# Side-chain replacements in a minibinder against Tail protein

Target, Tail protein: MSKRPPFRARSSSVALQRAIVKEIRAQGINIWDGVNNKPEYPFIKIGEELTSGRTISKDAIGKMHNLTLHIWSDYDSSFEVKNLTDFLVDLLINSPLQLEEGFCIGKKELDHVRYTEAANGTYKNERAYLFLDFEVIDSTIDPY

Starting minibinder: KKYLNFFYFFESEDGKKLTDEQEEKADKIAEKLIEEYDPEEINVKVYADDDGEIFVQFKIEVD

Here is the predicted structure of the unmutated complex.
């Protein structure tokens, strides 16, 4: 891992992730990088992403991206996570989302939301999982 | 084909490469993903620029 070959182009996954992180941070919402200490609550962790190839239309080729966002809150009821979840859906799904050059969003939609409780006696603050679907049209050539 | 992607963010003041400590953290992440998913292969890509964060992508092929 200490020596990586350079890559000439970014993938649709990178384009999507960068755009989402940028939008969330522009709202002043904390994002946990998954590496360092957790930020102050509430915060977002971008979870796993499932990608698959897709013929989006007769003349458009791209990928389907199923992305999970984890919403963490230490509020003592579900009010904050539900409000933040609704806000993120409006921000990412119900509003335009601009991707970097070479990529554009075809369709996007909310798949579902799952709310969970804190762990027994431990302040585990996984409160909401937001599952989002993005069709990303790729006008570049992915070298890999 | 279907892929699971995991992105981790590293703060970099020069925006160009991971520090040795950050590379060690990335290696530990890869070890955890290999242990959890038992993949035939895990592809690791590093995306860095002069003014931005460094993104490390871990990619695993799935059925």
């Amino acid at each position: 891992m200490s020596k990586r070959p350079p890559f000439r182009a970014r993938s649709s996954s990178v384009a999507l992730q960068r755009a989402i992180v940028k939008e969330i941070r522009a709202q002043g919402i904390n994002i946990w990088d998954g590496v360092n200490n957790k930020p102050e609550y509430p915060f977002i962790k971008i979870g796993e992403e499932l990608t698959s190839g897709r013929t989006i239309s007769k003349d458009a080729i791209g990928k389907m991206h199923n992305l999970t966002l984890h919403i963490w809150s230490d509020y003592d009821s579900s009010f904050e996570v539900k409000n933040l979840t609704d806000f993120l859906v409006d921000l990412l799904i119900n509003s335009p989302l601009q991707l970097e050059e070479g990529f554009c969003i075809g369709k996007k939609e909310l798949d579902h939301v799952r709310y969970t409780e804190a762990a027994n006696g431990t302040y585990k603050n996984e409160r909401a999982y937001l599952f989002l679907d993005f069709e990303v049209i790729d006008s570049t050539i992915d070298p890999y | 084909k279907k892929y699971l992607n995991f992105f981790y963010f590293f703060e970099s003041e020069d925006g160009k490469k991971l520090t040795d400590e950050q590379e060690e953290k990335a290696d530990k992440i890869a070890e955890k993903l290999i242990e959890e998913y038992d993949p035939e292969e895990i592809n690791v890509k590093v995306y860095a620029d002069d003014d931005g964060e460094i993104f490390v992508q871990f990619k695993i092929e799935v059925d």

All structures and changes in binding described here came from computation, and none was measured.

## The first two strands

The first step was Y3L, in the binder's first strand, where Tyr3 made a backbone-to-backbone hydrogen bond with target Thr51. The replacement was predicted to be highly unfavorable for binding. No reliable bound structure emerged. Leucine has the same backbone groups as tyrosine, so that hydrogen bond did not explain the loss.

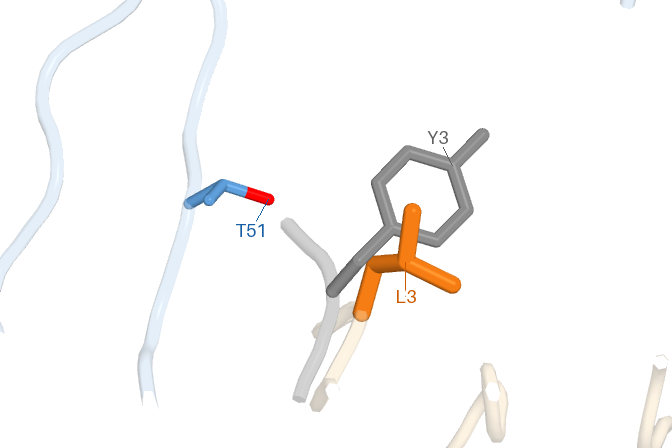
Y3L laid onto the earlier pose near target Thr51, with the old side chain gray, the new one orange and target residues blue. Each close-up shows one of several predicted models, with close polar atoms joined by dashes; the text goes by what most predictions agree on, which may be fewer bonds.

Next came Y47L in the second strand, where binder Tyr47 rested against Val14 of a target helix. The computed result was a large loss in binding relative to the starting design. The variant could not be placed on the target with confidence. A broad aromatic ring may have covered this patch in a way that leucine could not.

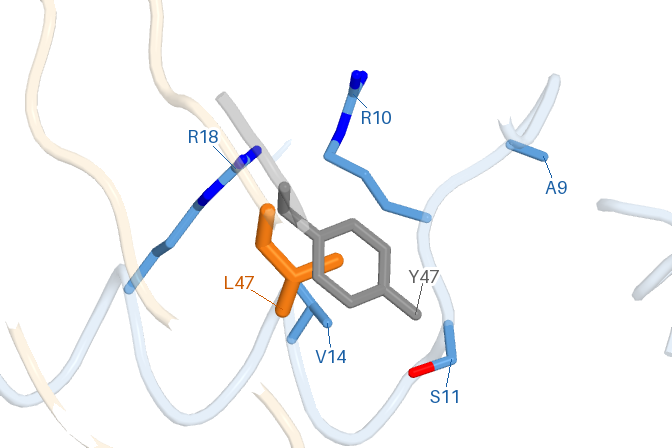
Y47L overlaid on the earlier pose, with target Ala9, Arg10, Ser11, Val14 and Arg18.

Y3V returned to the binder tyrosine whose backbone paired with target Thr51. When modeled, it appeared to impair binding severely, and the pose was again uncertain. Valine generally suits strands, so the two results at this position suggested a role for the tyrosine side chain itself, though the contacts did not identify one.

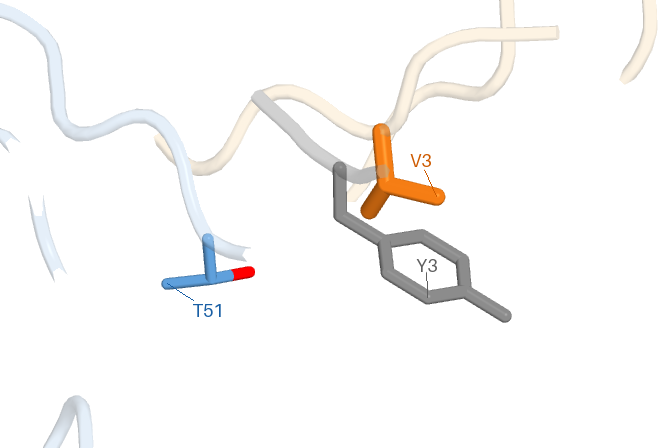
Y3V overlaid on the earlier pose beside target Thr51.

K45E reversed a charge in the second strand, where binder Lys45 only grazed target Phe7. Its predicted effect was to strengthen binding, and it became the best design so far. Glu45 found no stable partner, binder Lys59 came near the like-charged target Lys63, and some packing was lost, including that of binder Leu4 on target Leu50. None of this explained the gain, although extra negative charge may have suited the target's arginine-rich N-terminal region.

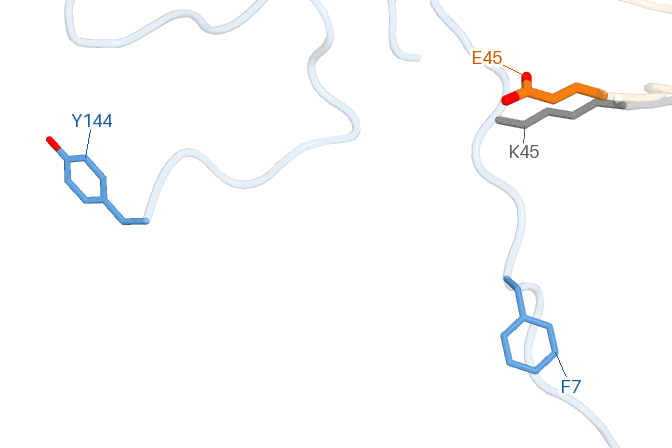
K45E with target Phe7 and Tyr144.

The following step combined L4Y and Y47S. Binder Leu4 now lay against target Glu48, and binder Tyr47 against target Arg10 and Val14. The pair was expected to weaken binding greatly, and it gave no trustworthy pose. Losing the ring at position 47 was a plausible cause, given Y47L, but the bulkier residue at position 4 could also have contributed.

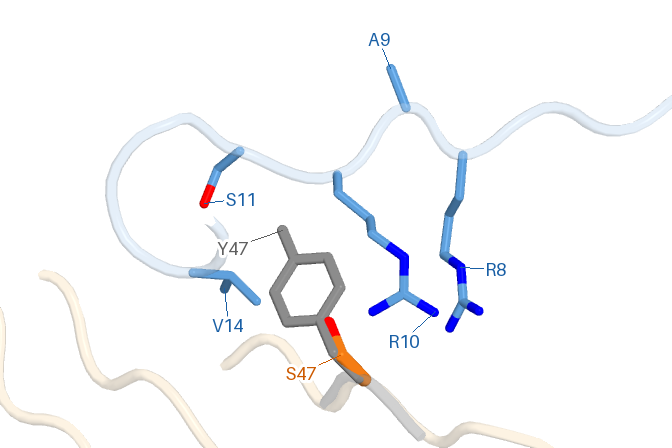
Y47S laid onto the earlier pose, with target Arg8, Ala9, Arg10, Ser11 and Val14.

L4H and A48W were then made together. Binder Leu4 touched target Glu48, while binder Ala48, in the second strand, had no lasting target contact. This variant was predicted to be a much weaker binder than the best design so far, and its placement was unreliable. Either a polar histidine or a crowded tryptophan could have been responsible.

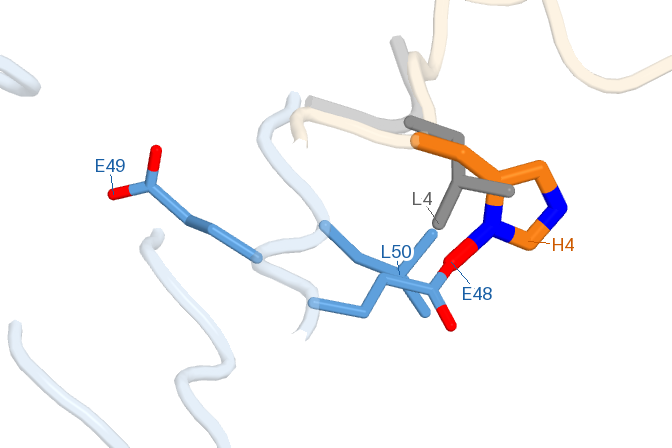
L4H with target Glu48, Glu49 and Leu50.

## Around the target helix

D51Y changed a binder loop aspartate that lay just within reach of Lys22 on the target helix. It was computed to be strongly unfavorable for binding, with no dependable pose. So light a contact hardly explained this. Aspartate may have supported the turn while also complementing the nearby positive charge.

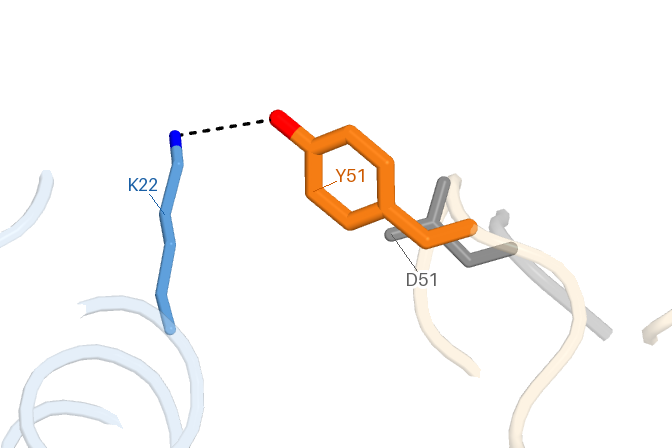
D51Y beside target Lys22.

A48P replaced the binder alanine that had no persistent target partner. Here the predicted result was a gain in binding over the best design so far, and the replacement was kept. The backbone of Pro48 hydrogen-bonded to target Arg18, binder Tyr47 added packing on target Ser11, and binder Phe7 on target Ser13 and Glu49. Proline restricts the backbone and may have held its carbonyl toward the arginine.

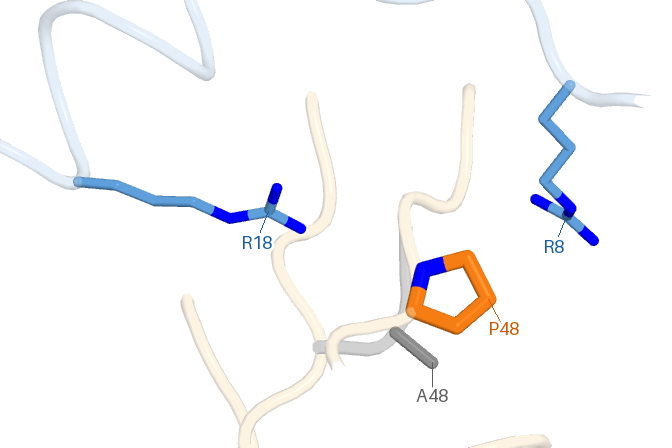
A48P with target Arg8 and Arg18.

Y47F removed the hydroxyl from binder Tyr47, which packed on target Ser11 and Val14 and hydrogen-bonded through its backbone to target Arg18. In the model it appeared to impair binding. Phe47 retained the Val14 and Arg18 contacts but lost Ser11. The ring seemed to do much of the work, with the hydroxyl perhaps helping it fit the polar loop before the helix.

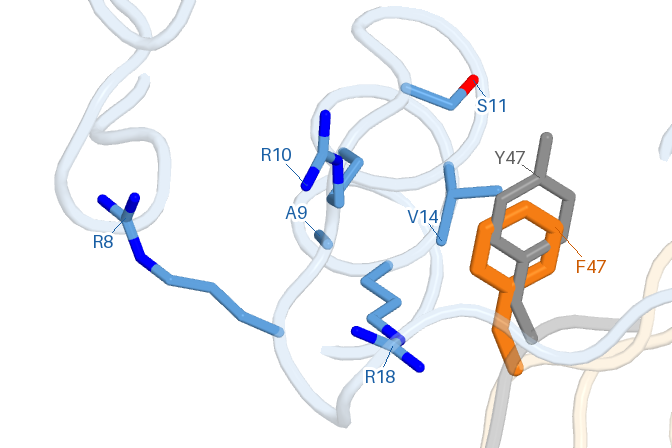
Y47F with target Arg8, Ala9, Arg10, Ser11, Val14 and Arg18.

## The middle of the first strand

Y8K replaced binder Tyr8, which lay across target Gly34, Val35 and Lys45. Its computed effect was to weaken binding sharply. Lys8 hydrogen-bonded to the backbone of target Asp33 and packed on Asp33 and Val35, but binder Phe9 lost target Ile31 and binder Lys25 lost its packing on Val35. A flexible, charged chain was probably a poor substitute for a flat ring on this loop, even with a new hydrogen bond.

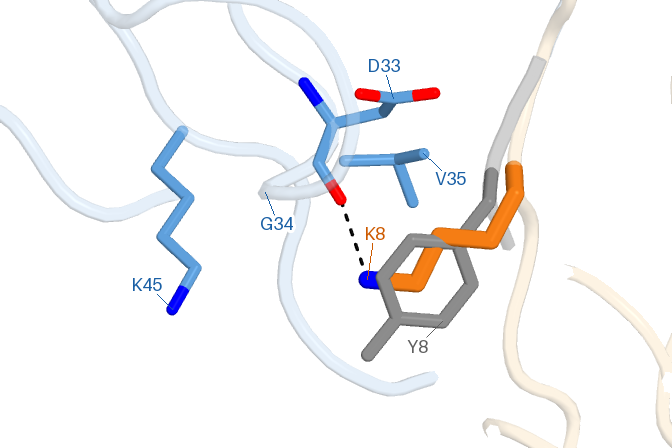
Y8K with target Asp33, Gly34, Val35 and Lys45.

F7I and V46D were introduced together. Binder Phe7 packed on target Ser13, Gln17 and Glu49 and made a backbone hydrogen bond to target Lys45, whereas binder Val46 had no regular contact. The pair was expected to improve binding greatly, and both were carried forward.

Ile7 sat against Ser13, Val14 and Gln17 of the target helix, while Asp46 remained without a steady partner. Along the first strand, binder Leu4, Asn5 and Tyr8 gained packing on target Leu50, Glu49 and Asp33, respectively, though some neighboring contacts faded. A compact, branched isoleucine may have let the strand settle better, but this step could not separate the two replacements.

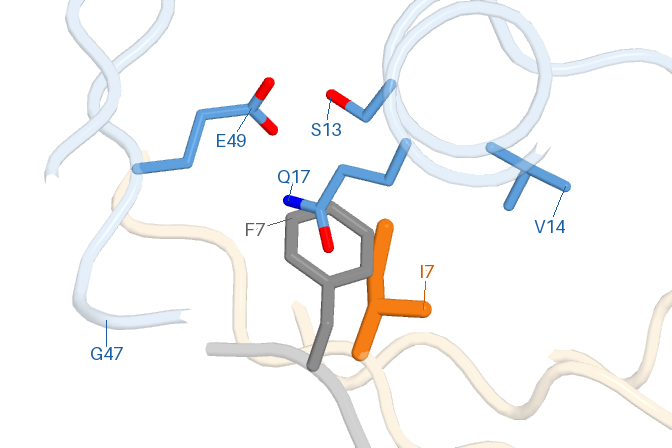
F7I with target Ser13, Val14, Gln17, Gly47 and Glu49.

F6Y added a hydroxyl to binder Phe6, which by then only brushed target Glu48. The variant was about the same as the best design so far in predicted binding and was not kept. Tyr6 packed on Glu48 and hydrogen-bonded to it. That bond may merely have repaid the cost of taking water away from both polar groups.

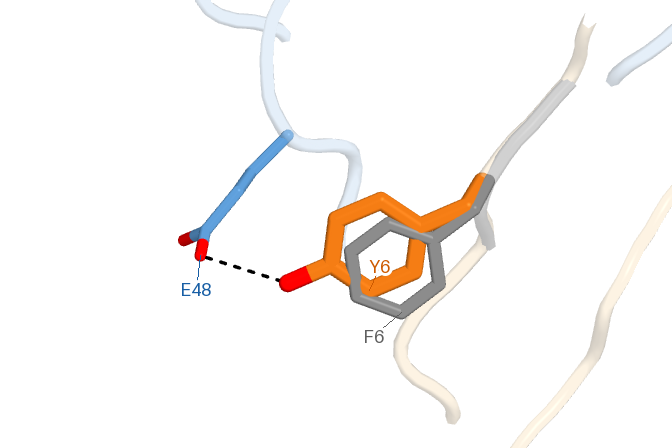
F6Y beside target Glu48.

The next step paired Y8Q with Y47F. Binder Tyr8 touched target Asp33 and Val35, and binder Tyr47 spanned target Ala9, Arg10, Ser11 and Val14. The combination was predicted to be unfavorable for binding. Gln8 held only Val35, while Phe47 lost Ala9 and made a backbone hydrogen bond to target Arg18. Reduced coverage at either site could have mattered, and both had been sensitive earlier.

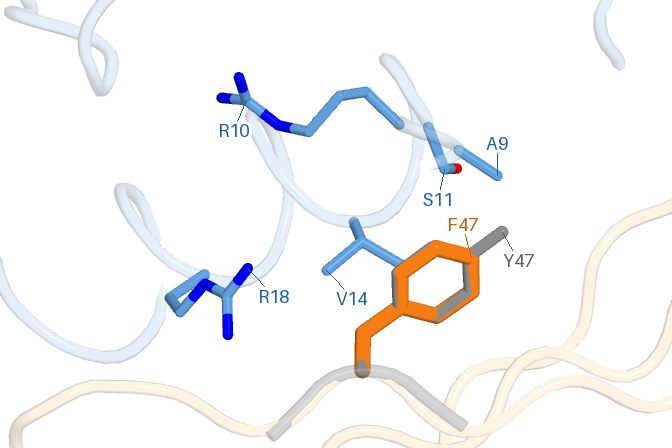
Y47F with target Ala9, Arg10, Ser11, Val14 and Arg18.

## The edges of the interface

K1G removed the side chain of the binder's first residue, which sat only loosely near target Thr51, Ser52 and Gly53. Computed binding was on a par with the best design so far, so Lys1 stayed. Gly1 was just as loosely engaged, suggesting that this terminal side chain contributed little.

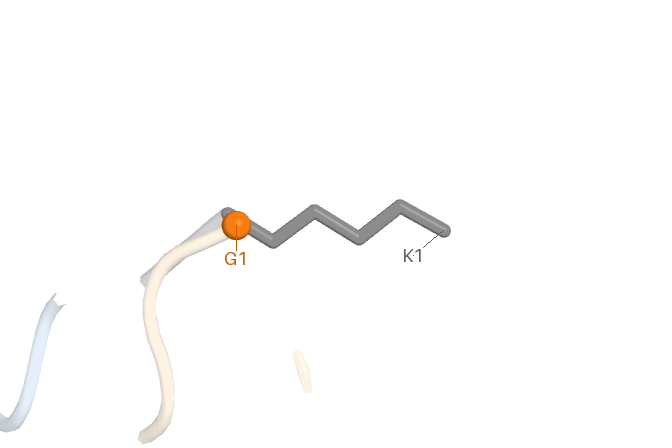
K1G, with no target residue close enough to be drawn.

D46G took away binder Asp46, which had no consistent contact with the target. As modeled, it appeared to leave binding essentially unaffected, and the aspartate was retained. Gly46 also lacked a partner. The earlier large gain therefore probably did not need the aspartate's charge, leaving Ile7, the removal of Val46, or both as explanations.

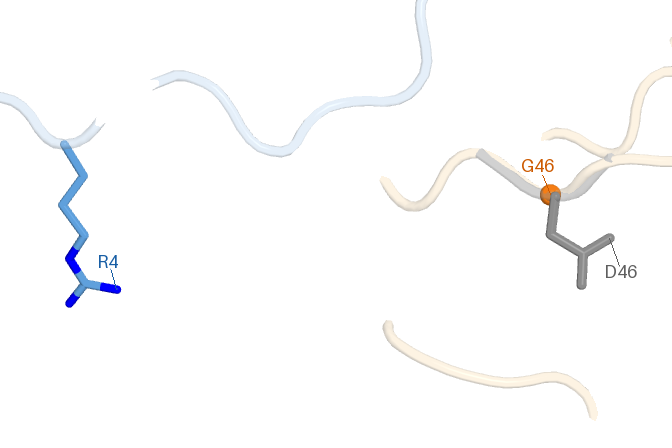
D46G near target Arg4.

L18F enlarged a binder loop leucine that had no sustained target contact. The predicted effect was to weaken binding. Phe18 reached target Arg4, but binder Tyr8 lost target Asp33, and binder Phe9 lost its backbone hydrogen bond to target Asn36 and altered its bonding to Asp33. The peripheral contact may have come at the price of a poorer central fit.

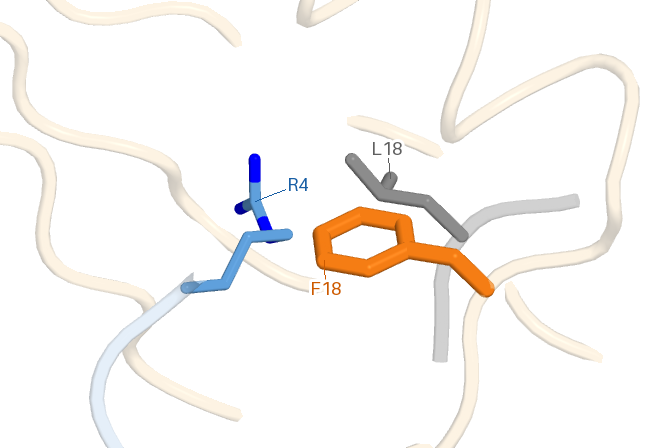
L18F beside target Arg4.

## The target's Val35 loop and nearby strand

F10I replaced binder Phe10, a first-strand residue resting on target Asn36. It was expected to weaken binding substantially. Ile10 made no lasting target contact, and binder Asn5 lost a hydrogen bond to target Glu49. Isoleucine probably lacked the reach and flat face that this position needed, despite having suited position 7.

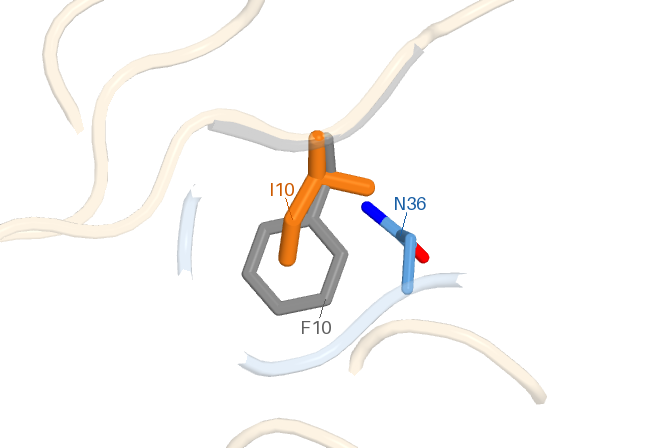
F10I beside target Asn36.

F6Y and Y47F were then combined. Binder Phe6 skimmed target Glu48, and binder Tyr47 covered target Ala9 through Ser11 as well as Val14. In predicted binding, this variant was much like the best design so far, which remained in place. Tyr6 packed on Glu48, while Phe47 again exchanged Ala9 for a backbone hydrogen bond to target Arg18. The value of the Tyr47 hydroxyl thus seemed to depend on context, and Y8Q became the likelier cause of the loss seen with Y8Q and Y47F.

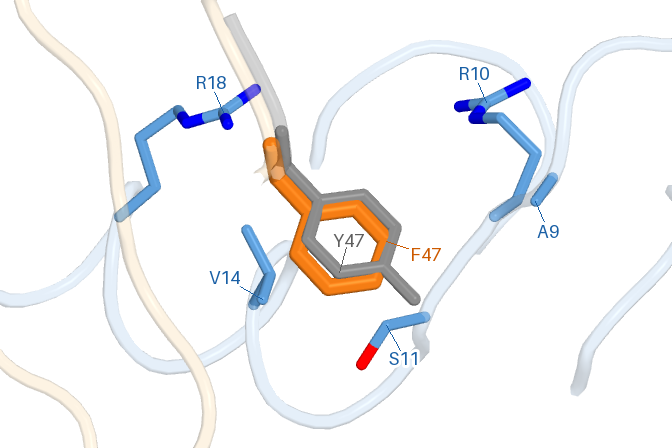
Y47F with target Ala9, Arg10, Ser11, Val14 and Arg18.

Another step joined F6Y with K25I. Binder Phe6 was in marginal contact with target Glu48, while Lys25, on the binder's helix, packed on target Val35 and hydrogen-bonded to its backbone and to target Asn36. The pair was computed to be roughly neutral for binding and was not adopted. Tyr6 hydrogen-bonded to Glu48, Ile25 scarcely reached the loop, and binder Asp51 lost its salt bridge to target Lys22. Since F6Y alone was also neutral, the Lys25 hydrogen bonds appeared dispensable, at least alongside Tyr6.

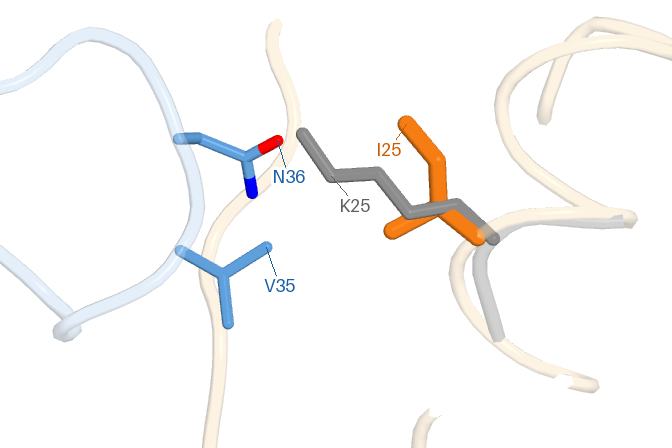
K25I with target Val35 and Asn36.

## The interface as a whole

The best design overall carried F7I, K45E, V46D and A48P. It was predicted to bind far better than the starting design, with a confidently modeled interface.

Final minibinder: KKYLNFIYFFESEDGKKLTDEQEEKADKIAEKLIEEYDPEEINVEDYPDDDGEIFVQFKIEVD

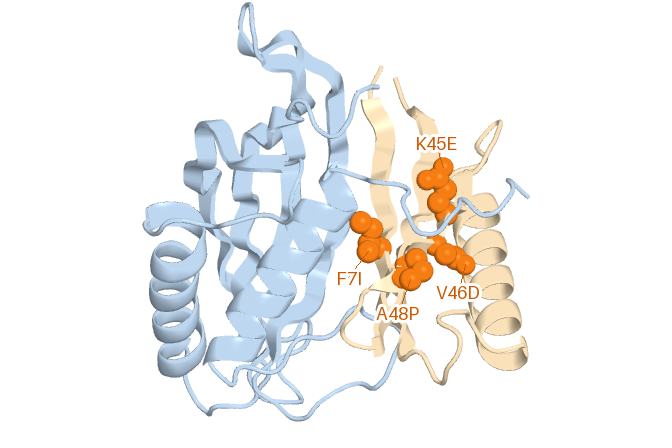
The final complex, with the target pale blue, the binder pale orange and side chains that differ from the start as orange spheres.

The predictions favored a binder strand pairing with the target's own, through backbone hydrogen bonds from Tyr3 and Asn5 to target Thr51 and Glu49, with Leu4 packed on target Leu50. Further along, they favored a compact hydrophobic residue at position 7 against the target helix, although Ile7 was never tested alone. Aromatic rings were preferred at positions 8 and 10, on the target loop from Asp33 to Asn36, with binder Phe9 between them packing on target Val21, Asp33 and Ile46.

Around the target helix, the models favored an aromatic residue at position 47, preferably tyrosine, and proline at 48. Binder Asp49, Asp51 and Glu53 formed salt bridges with target Arg18, Lys22 and Arg25, respectively, so acidic side chains suited that face. Glutamate was also preferred to lysine at position 45, while positions 1, 6, 25 and 46 tolerated the alternatives tried on the final design.

The predictions argued against removing the rings at binder positions 3, 8, 10 or 47, and against putting bulky aromatics into the loops at 18 or 51. An added hydrogen bond or peripheral contact did not by itself improve predicted binding, and preserving the broad packing along the first strand appeared to matter more.